Nanobody design against a Pseudomonadales ferredoxin

The target was a ferredoxin from Pseudomonadales, or possibly one domain of it. Ferredoxins are small iron-sulfur proteins that carry electrons.

Target sequence: MNKVILTKRDGEKTEIEYTPGLSLMLAISNVYTPDPFAICGGCCSCATCHVYVTSSNEHLPPINDDEIFLLEDAGVRTENSRLSCQIIMTPELDGLEVTVAPEH

The binder was a 124-residue nanobody (VHH), numbered sequentially along its chain and not by an antibody scheme.

Starting design: EVQLVESGGGLVRAGGSLRLSCAASLRTININNVTMGWFRQDPGKEREFVAAIRWSNGITSYPDSVKGRFTISKDNARNAVYLQMNNLKPEDTAVYYCAVLAFNRETGIATTYWGQGTQVTVSS

The site on the target took in the stretch from Pro20 to Leu26, the glycine- and cysteine-rich loop from Ile39 to Cys44, His59, Asn64, Asp66, and much of the segment from Cys85 to Glu92. All structures and outcomes here came from a prediction model, and none was measured. Each variant carried one swap in the binder and was compared with the incumbent, the best design up to that point.

Variant 1. With leucine in place of Ser61, in CDR2, computed binding went down sharply. The serine had hydrogen-bonded to the backbone of target Ile88 and packed against that residue, whereas the variant could not be placed with confidence. Leucine has no hydroxyl and needs more room, so it probably both removed the bond and crowded the spot.

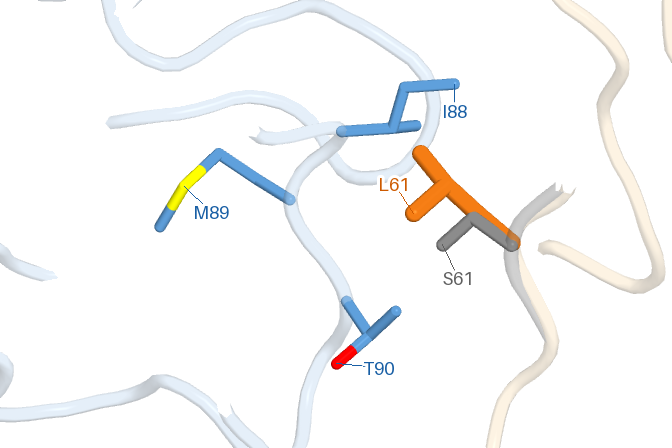
Leucine in place of Ser61, laid onto the earlier design's pose near target Ile88, Met89 and Thr90, with the old side chain gray, the new one orange and target residues blue. Here and below, any dashes link polar atoms that lie close in one sampled model; the text follows the consensus of the predictions, so the two can differ.

Variant 2. Tyrosine in place of Thr111, in CDR3, left predicted binding about the same. Neither residue made steady contact with the target, so the added ring apparently had nothing to engage. The starting design remained the incumbent.

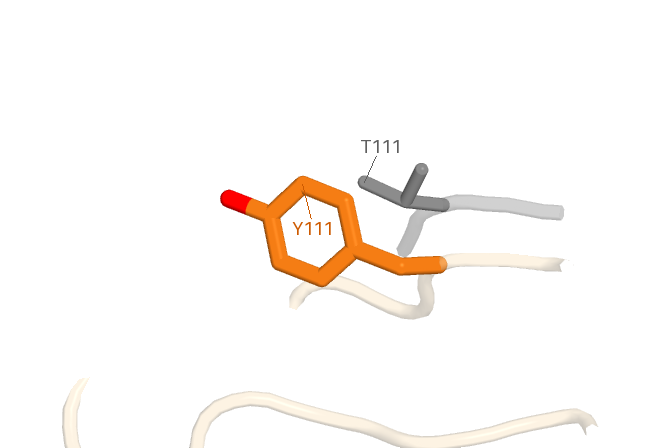
Tyrosine in place of Thr111, with no target residue close enough to be drawn.

Variant 3. Proline in place of Phe103, also in CDR3, was predicted to impair binding. The phenylalanine had rested on Met25 and Leu26 in a target helix, and the proline variant had no reliable pose. Besides removing that packing, proline restricts the backbone and lacks an amide hydrogen, so it may have distorted the loop.

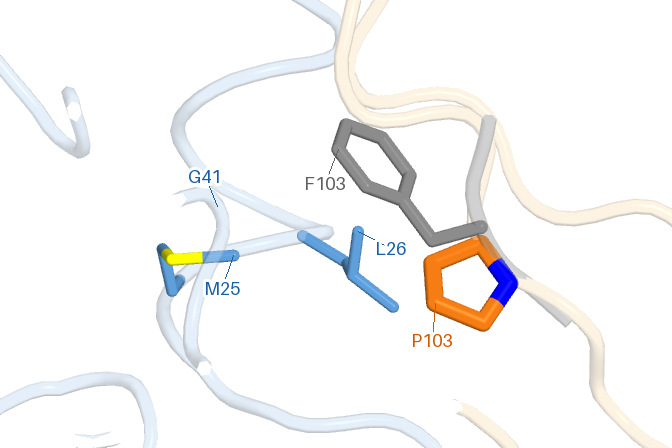
Proline in place of Phe103, with target Met25, Leu26 and Gly41.

Variant 4. The modelled interface deteriorated with valine in place of Ala52, in CDR2. The alanine had only grazed target Gly21 and Ile88, and with valine the model found no dependable arrangement. What looked like a gap to fill was perhaps too tight for a branched side chain.

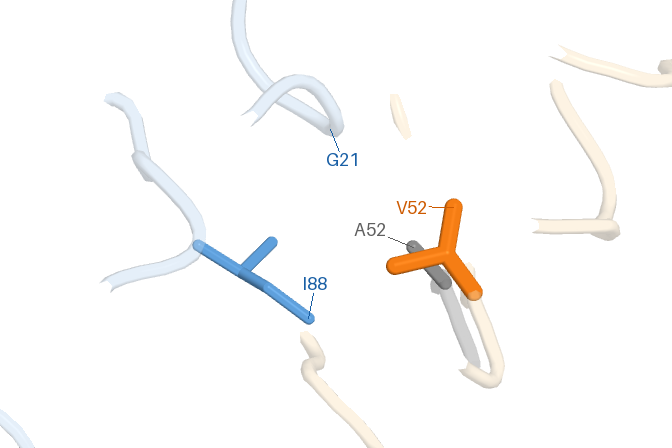
Valine in place of Ala52, with target Gly21 and Ile88.

Variant 5. Glycine in place of Arg105, in CDR3, made no real difference to computed binding and was not kept. The arginine had packed against target Cys40, while glycine just brushed Ala38 and Gly41. Elsewhere, binder Asn33 gained packing on target Cys43, and binder Asp64 lost its hydrogen bond to target His59. These shifts may have offset each other, or the arginine may have contributed little.

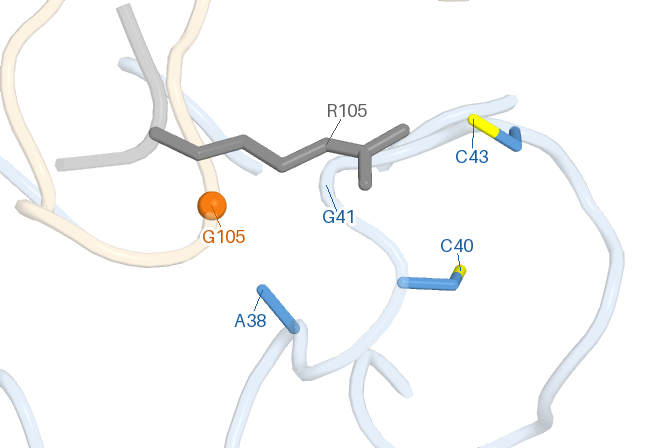
Glycine in place of Arg105, with target Ala38, Cys40, Gly41 and Cys43.

Variant 6. Serine in place of Asn57, in CDR2, made the nanobody much less likely to bind, by the model. The asparagine had hydrogen-bonded to target Gln86, and the variant's pose was uncertain. Serine is polar too, but its shorter side chain probably could not reproduce the reach and geometry of the amide.

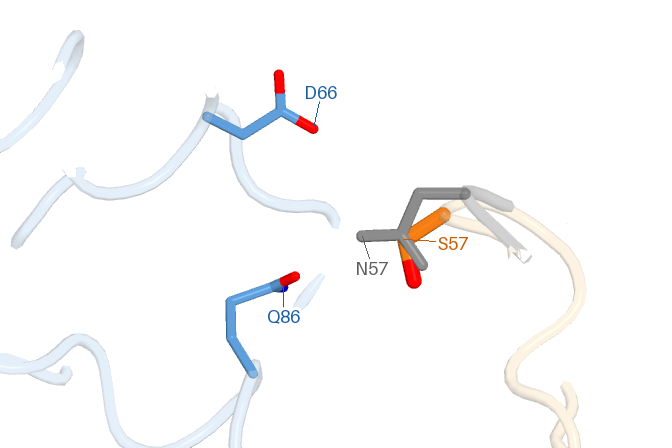
Serine in place of Asn57, laid onto the earlier design's pose near target Asp66 and Gln86.

Variant 7. Arginine in place of Ser61 was predicted to impair binding severely. Where serine had bonded to the backbone of target Ile88, the variant gave no trustworthy pose. Arginine can donate hydrogen bonds, but from the end of a long chain. Taken with the leucine result, this suggested a need for a small polar group close to the binder's own backbone.

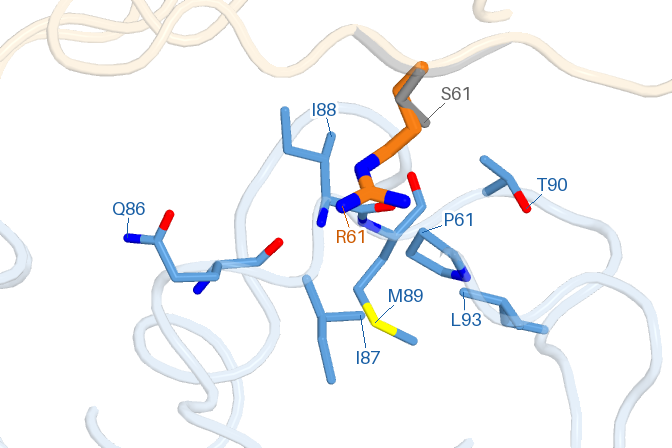
Arginine in place of Ser61, laid onto the earlier design's pose near target Pro61, Gln86 to Thr90, and Leu93.

Variant 8. Computed binding held steady with tyrosine in place of Leu101, in CDR3. Old and new side chains both packed on target Leu22. The ring seemed to preserve that hydrophobic contact without gaining anything from its extra size, and the incumbent stood.

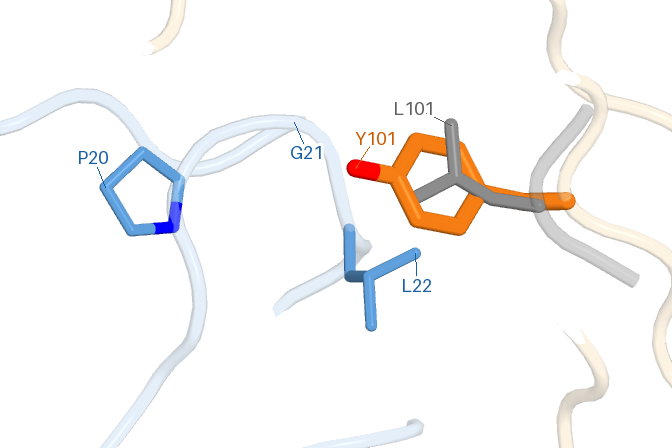
Tyrosine in place of Leu101, with target Pro20, Gly21 and Leu22.

Variant 9. With glycine in place of Phe103, the nanobody was about as likely to bind, by the model, and the swap was not adopted. Packing on target Met25 and Leu26 gave way to a faint touch on Gly41. Binder Ser61 and Asp64 also lost their hydrogen bonds to the target's Ile88 backbone and His59, respectively. The contacts did not explain why these losses cost so little. The result did suggest that proline's earlier penalty came from its rigidity more than from the missing phenyl ring.

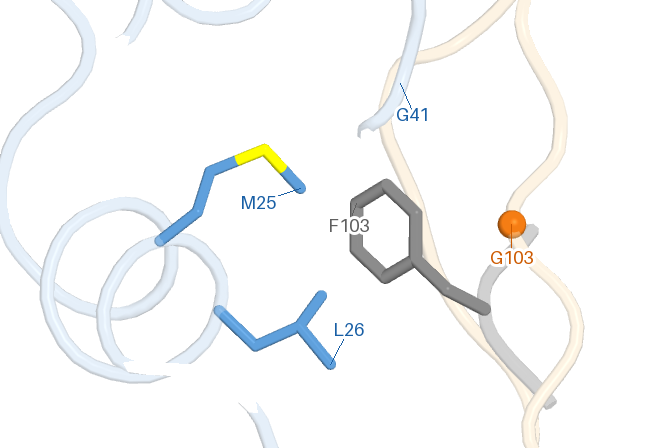
Glycine in place of Phe103, with target Met25, Leu26 and Gly41.

Variant 10. Tyrosine in place of Thr112, in CDR3, left the modelled interface neither better nor worse. The threonine had no consistent partner on the target, whereas the tyrosine reached Leu22. That added contact, on a residue already met by binder Leu101, did not earn the variant a place as incumbent.

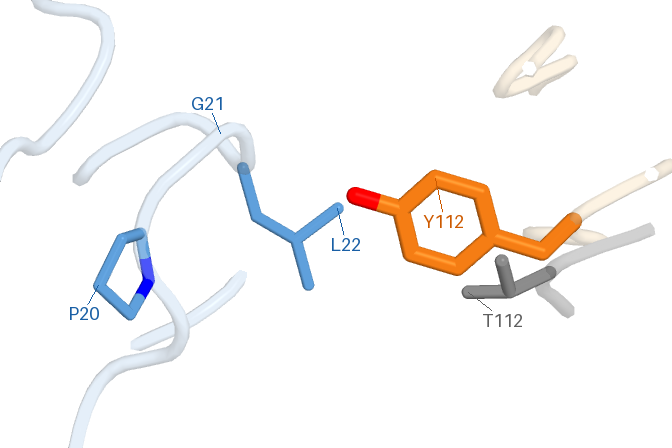
Tyrosine in place of Thr112, with target Pro20, Gly21 and Leu22.

Variant 11. Leucine in place of Ala110, in CDR3, sent computed binding steeply down. The alanine had no steady target contact, so no lost interaction accounted for the variant's failure to settle into a clear pose. The larger side chain may have crowded target Leu22 and Leu26 nearby, or disturbed the shape of CDR3.

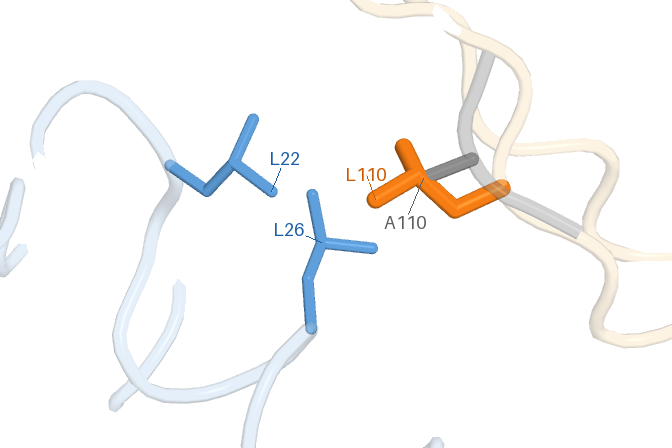
Leucine in place of Ala110, with target Leu22 and Leu26.

Variant 12. Arginine in place of Ile59, in CDR2, made binding less likely, by the model. The isoleucine had packed against target Asn64, and the variant could not be positioned reliably. A flexible, charged side chain was presumably a poor substitute for a compact hydrophobic one.

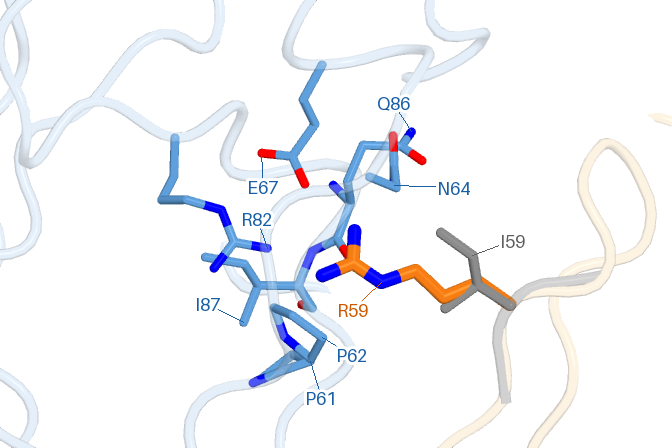
Arginine in place of Ile59, laid onto the earlier design's pose near target residues including Asn64, Glu67, Arg82 and Gln86.

Variant 13. With lysine in place of Arg54, in CDR2, computed binding went up greatly. Lysine kept the arginine's hydrogen bond to the backbone of target Gly42 and added packing against Gln86. Both residues are positively charged, but lysine's slimmer tip may have fitted between these parts of the target more easily than the broad guanidinium group. This variant became the incumbent, and Lys54 was carried forward.

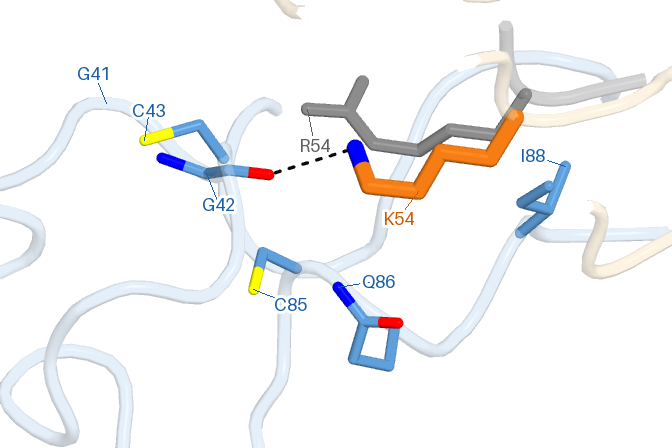
Lysine in place of Arg54, with target Gly41, Gly42, Cys43, Cys85, Gln86 and Ile88.

Variant 14. The modelled interface deteriorated badly with phenylalanine in place of Asn57. In the new incumbent, the asparagine hydrogen-bonded to target Asp66 as well as Gln86, while the variant had no convincing pose. A bulky nonpolar ring cannot supply such bonds. Together with the serine result, this pointed to a need for both the polarity and the length of asparagine.

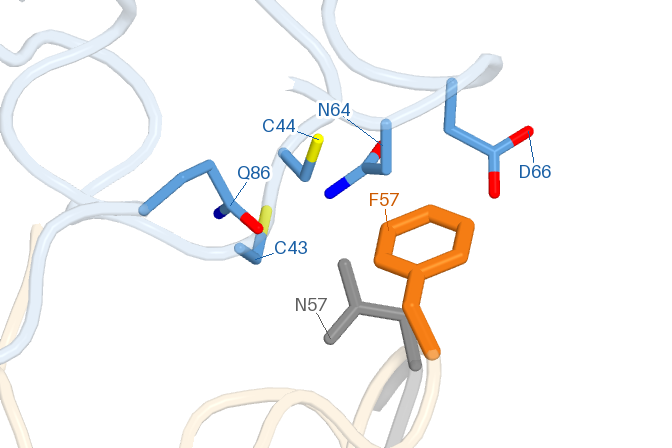
Phenylalanine in place of Asn57, with target Cys43, Cys44, Asn64, Asp66 and Gln86.

Variant 15. Alanine in place of Ile59 was predicted to impair binding heavily. The isoleucine had still been lying against target Asn64, and without it the model could not dock the nanobody with confidence. A methyl group probably left too much space unfilled, so being nonpolar did not appear to be enough.

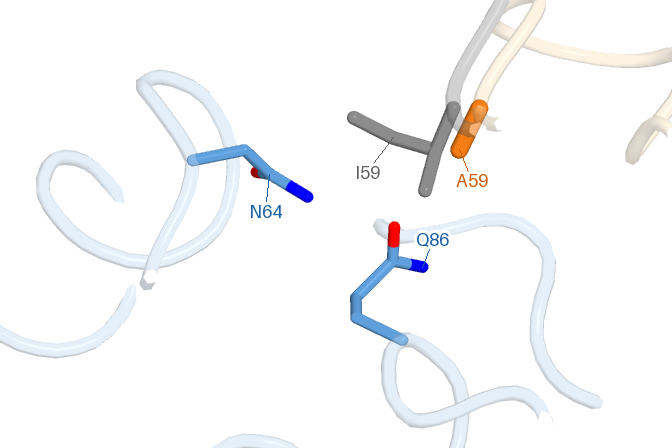
Alanine in place of Ile59, with target Asn64 and Gln86.

Variant 16. Valine in place of Leu101 improved the modelled interface. Like leucine and tyrosine before it, valine packed on target Leu22, so the contacts alone did not explain the gain. Its shorter, beta-branched side chain may have let CDR3 sit more snugly. This variant became the incumbent, carrying both Lys54 and Val101.

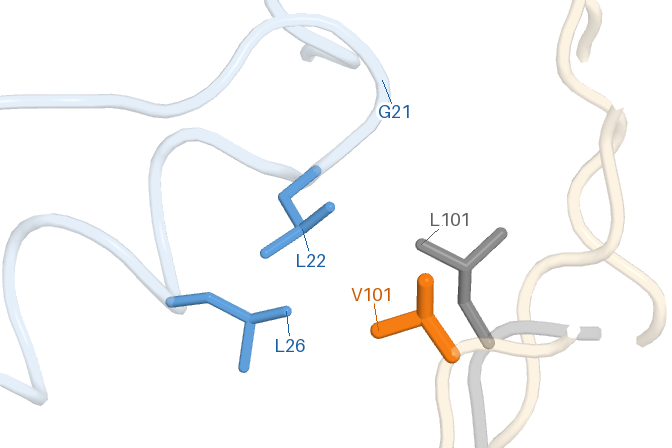
Valine in place of Leu101, with target Gly21, Leu22 and Leu26.

Variant 17. Serine in place of Ile59 left the nanobody far less likely to bind, by the model. In this incumbent the isoleucine packed on target Ile88, which serine hardly reached. With arginine and alanine also unfavorable, the likeliest reading was that the position needed a hydrophobic side chain of some bulk.

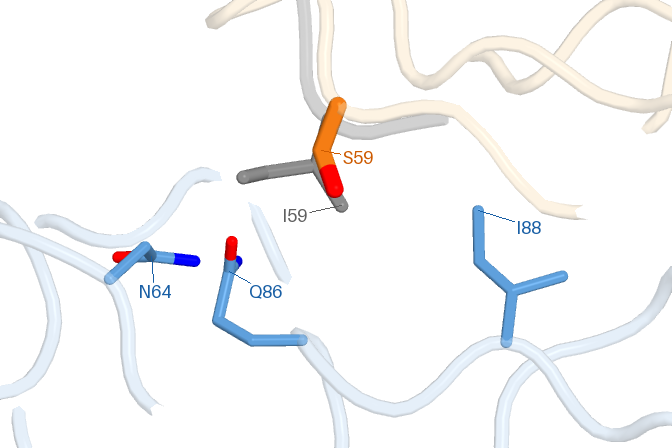
Serine in place of Ile59, with target Asn64, Gln86 and Ile88.

The best design overall was variant 16, with lysine in place of Arg54 and valine in place of Leu101. It was predicted to bind far better than the starting design, although confidence in its interface was only moderate.

Final design: EVQLVESGGGLVRAGGSLRLSCAASLRTININNVTMGWFRQDPGKEREFVAAIKWSNGITSYPDSVKGRFTISKDNARNAVYLQMNNLKPEDTAVYYCAVVAFNRETGIATTYWGQGTQVTVSS

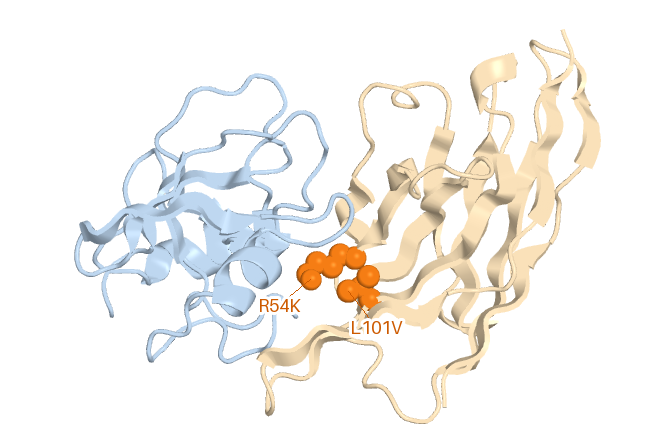
The whole final complex, with the target pale blue, the binder pale orange and the side chains that differ from the start as orange spheres.

For this target, the predictions favored an interface carried chiefly by CDR2. They preferred lysine at binder position 54, bonding to the target's Gly42 backbone and packing on Gln86, and asparagine at 57, bonding to Asp66 and Gln86. Against target Ile88 they favored a small alanine at 52, a substantial hydrophobic isoleucine at 59, and a serine at 61 whose hydroxyl could reach the backbone. In the binder's framework, Phe49 packed on target Pro20 and Gly21, and Asp64 bonded to target His59 and, through the backbone, to the like-charged Glu92. Neither framework position was varied, so their importance was untested.

In CDR3, the predictions favored a compact valine at 101 against target Leu22 and a small alanine at 110, which in the final design packed on target Leu26. Glycine at 103 or 105 and tyrosine at 111 or 112 were tolerated without benefit. The swaps to avoid, by the model, were added bulk at 52, 61 or 110, a shorter or aromatic residue at 57, a small or charged one at 59, and proline at 103.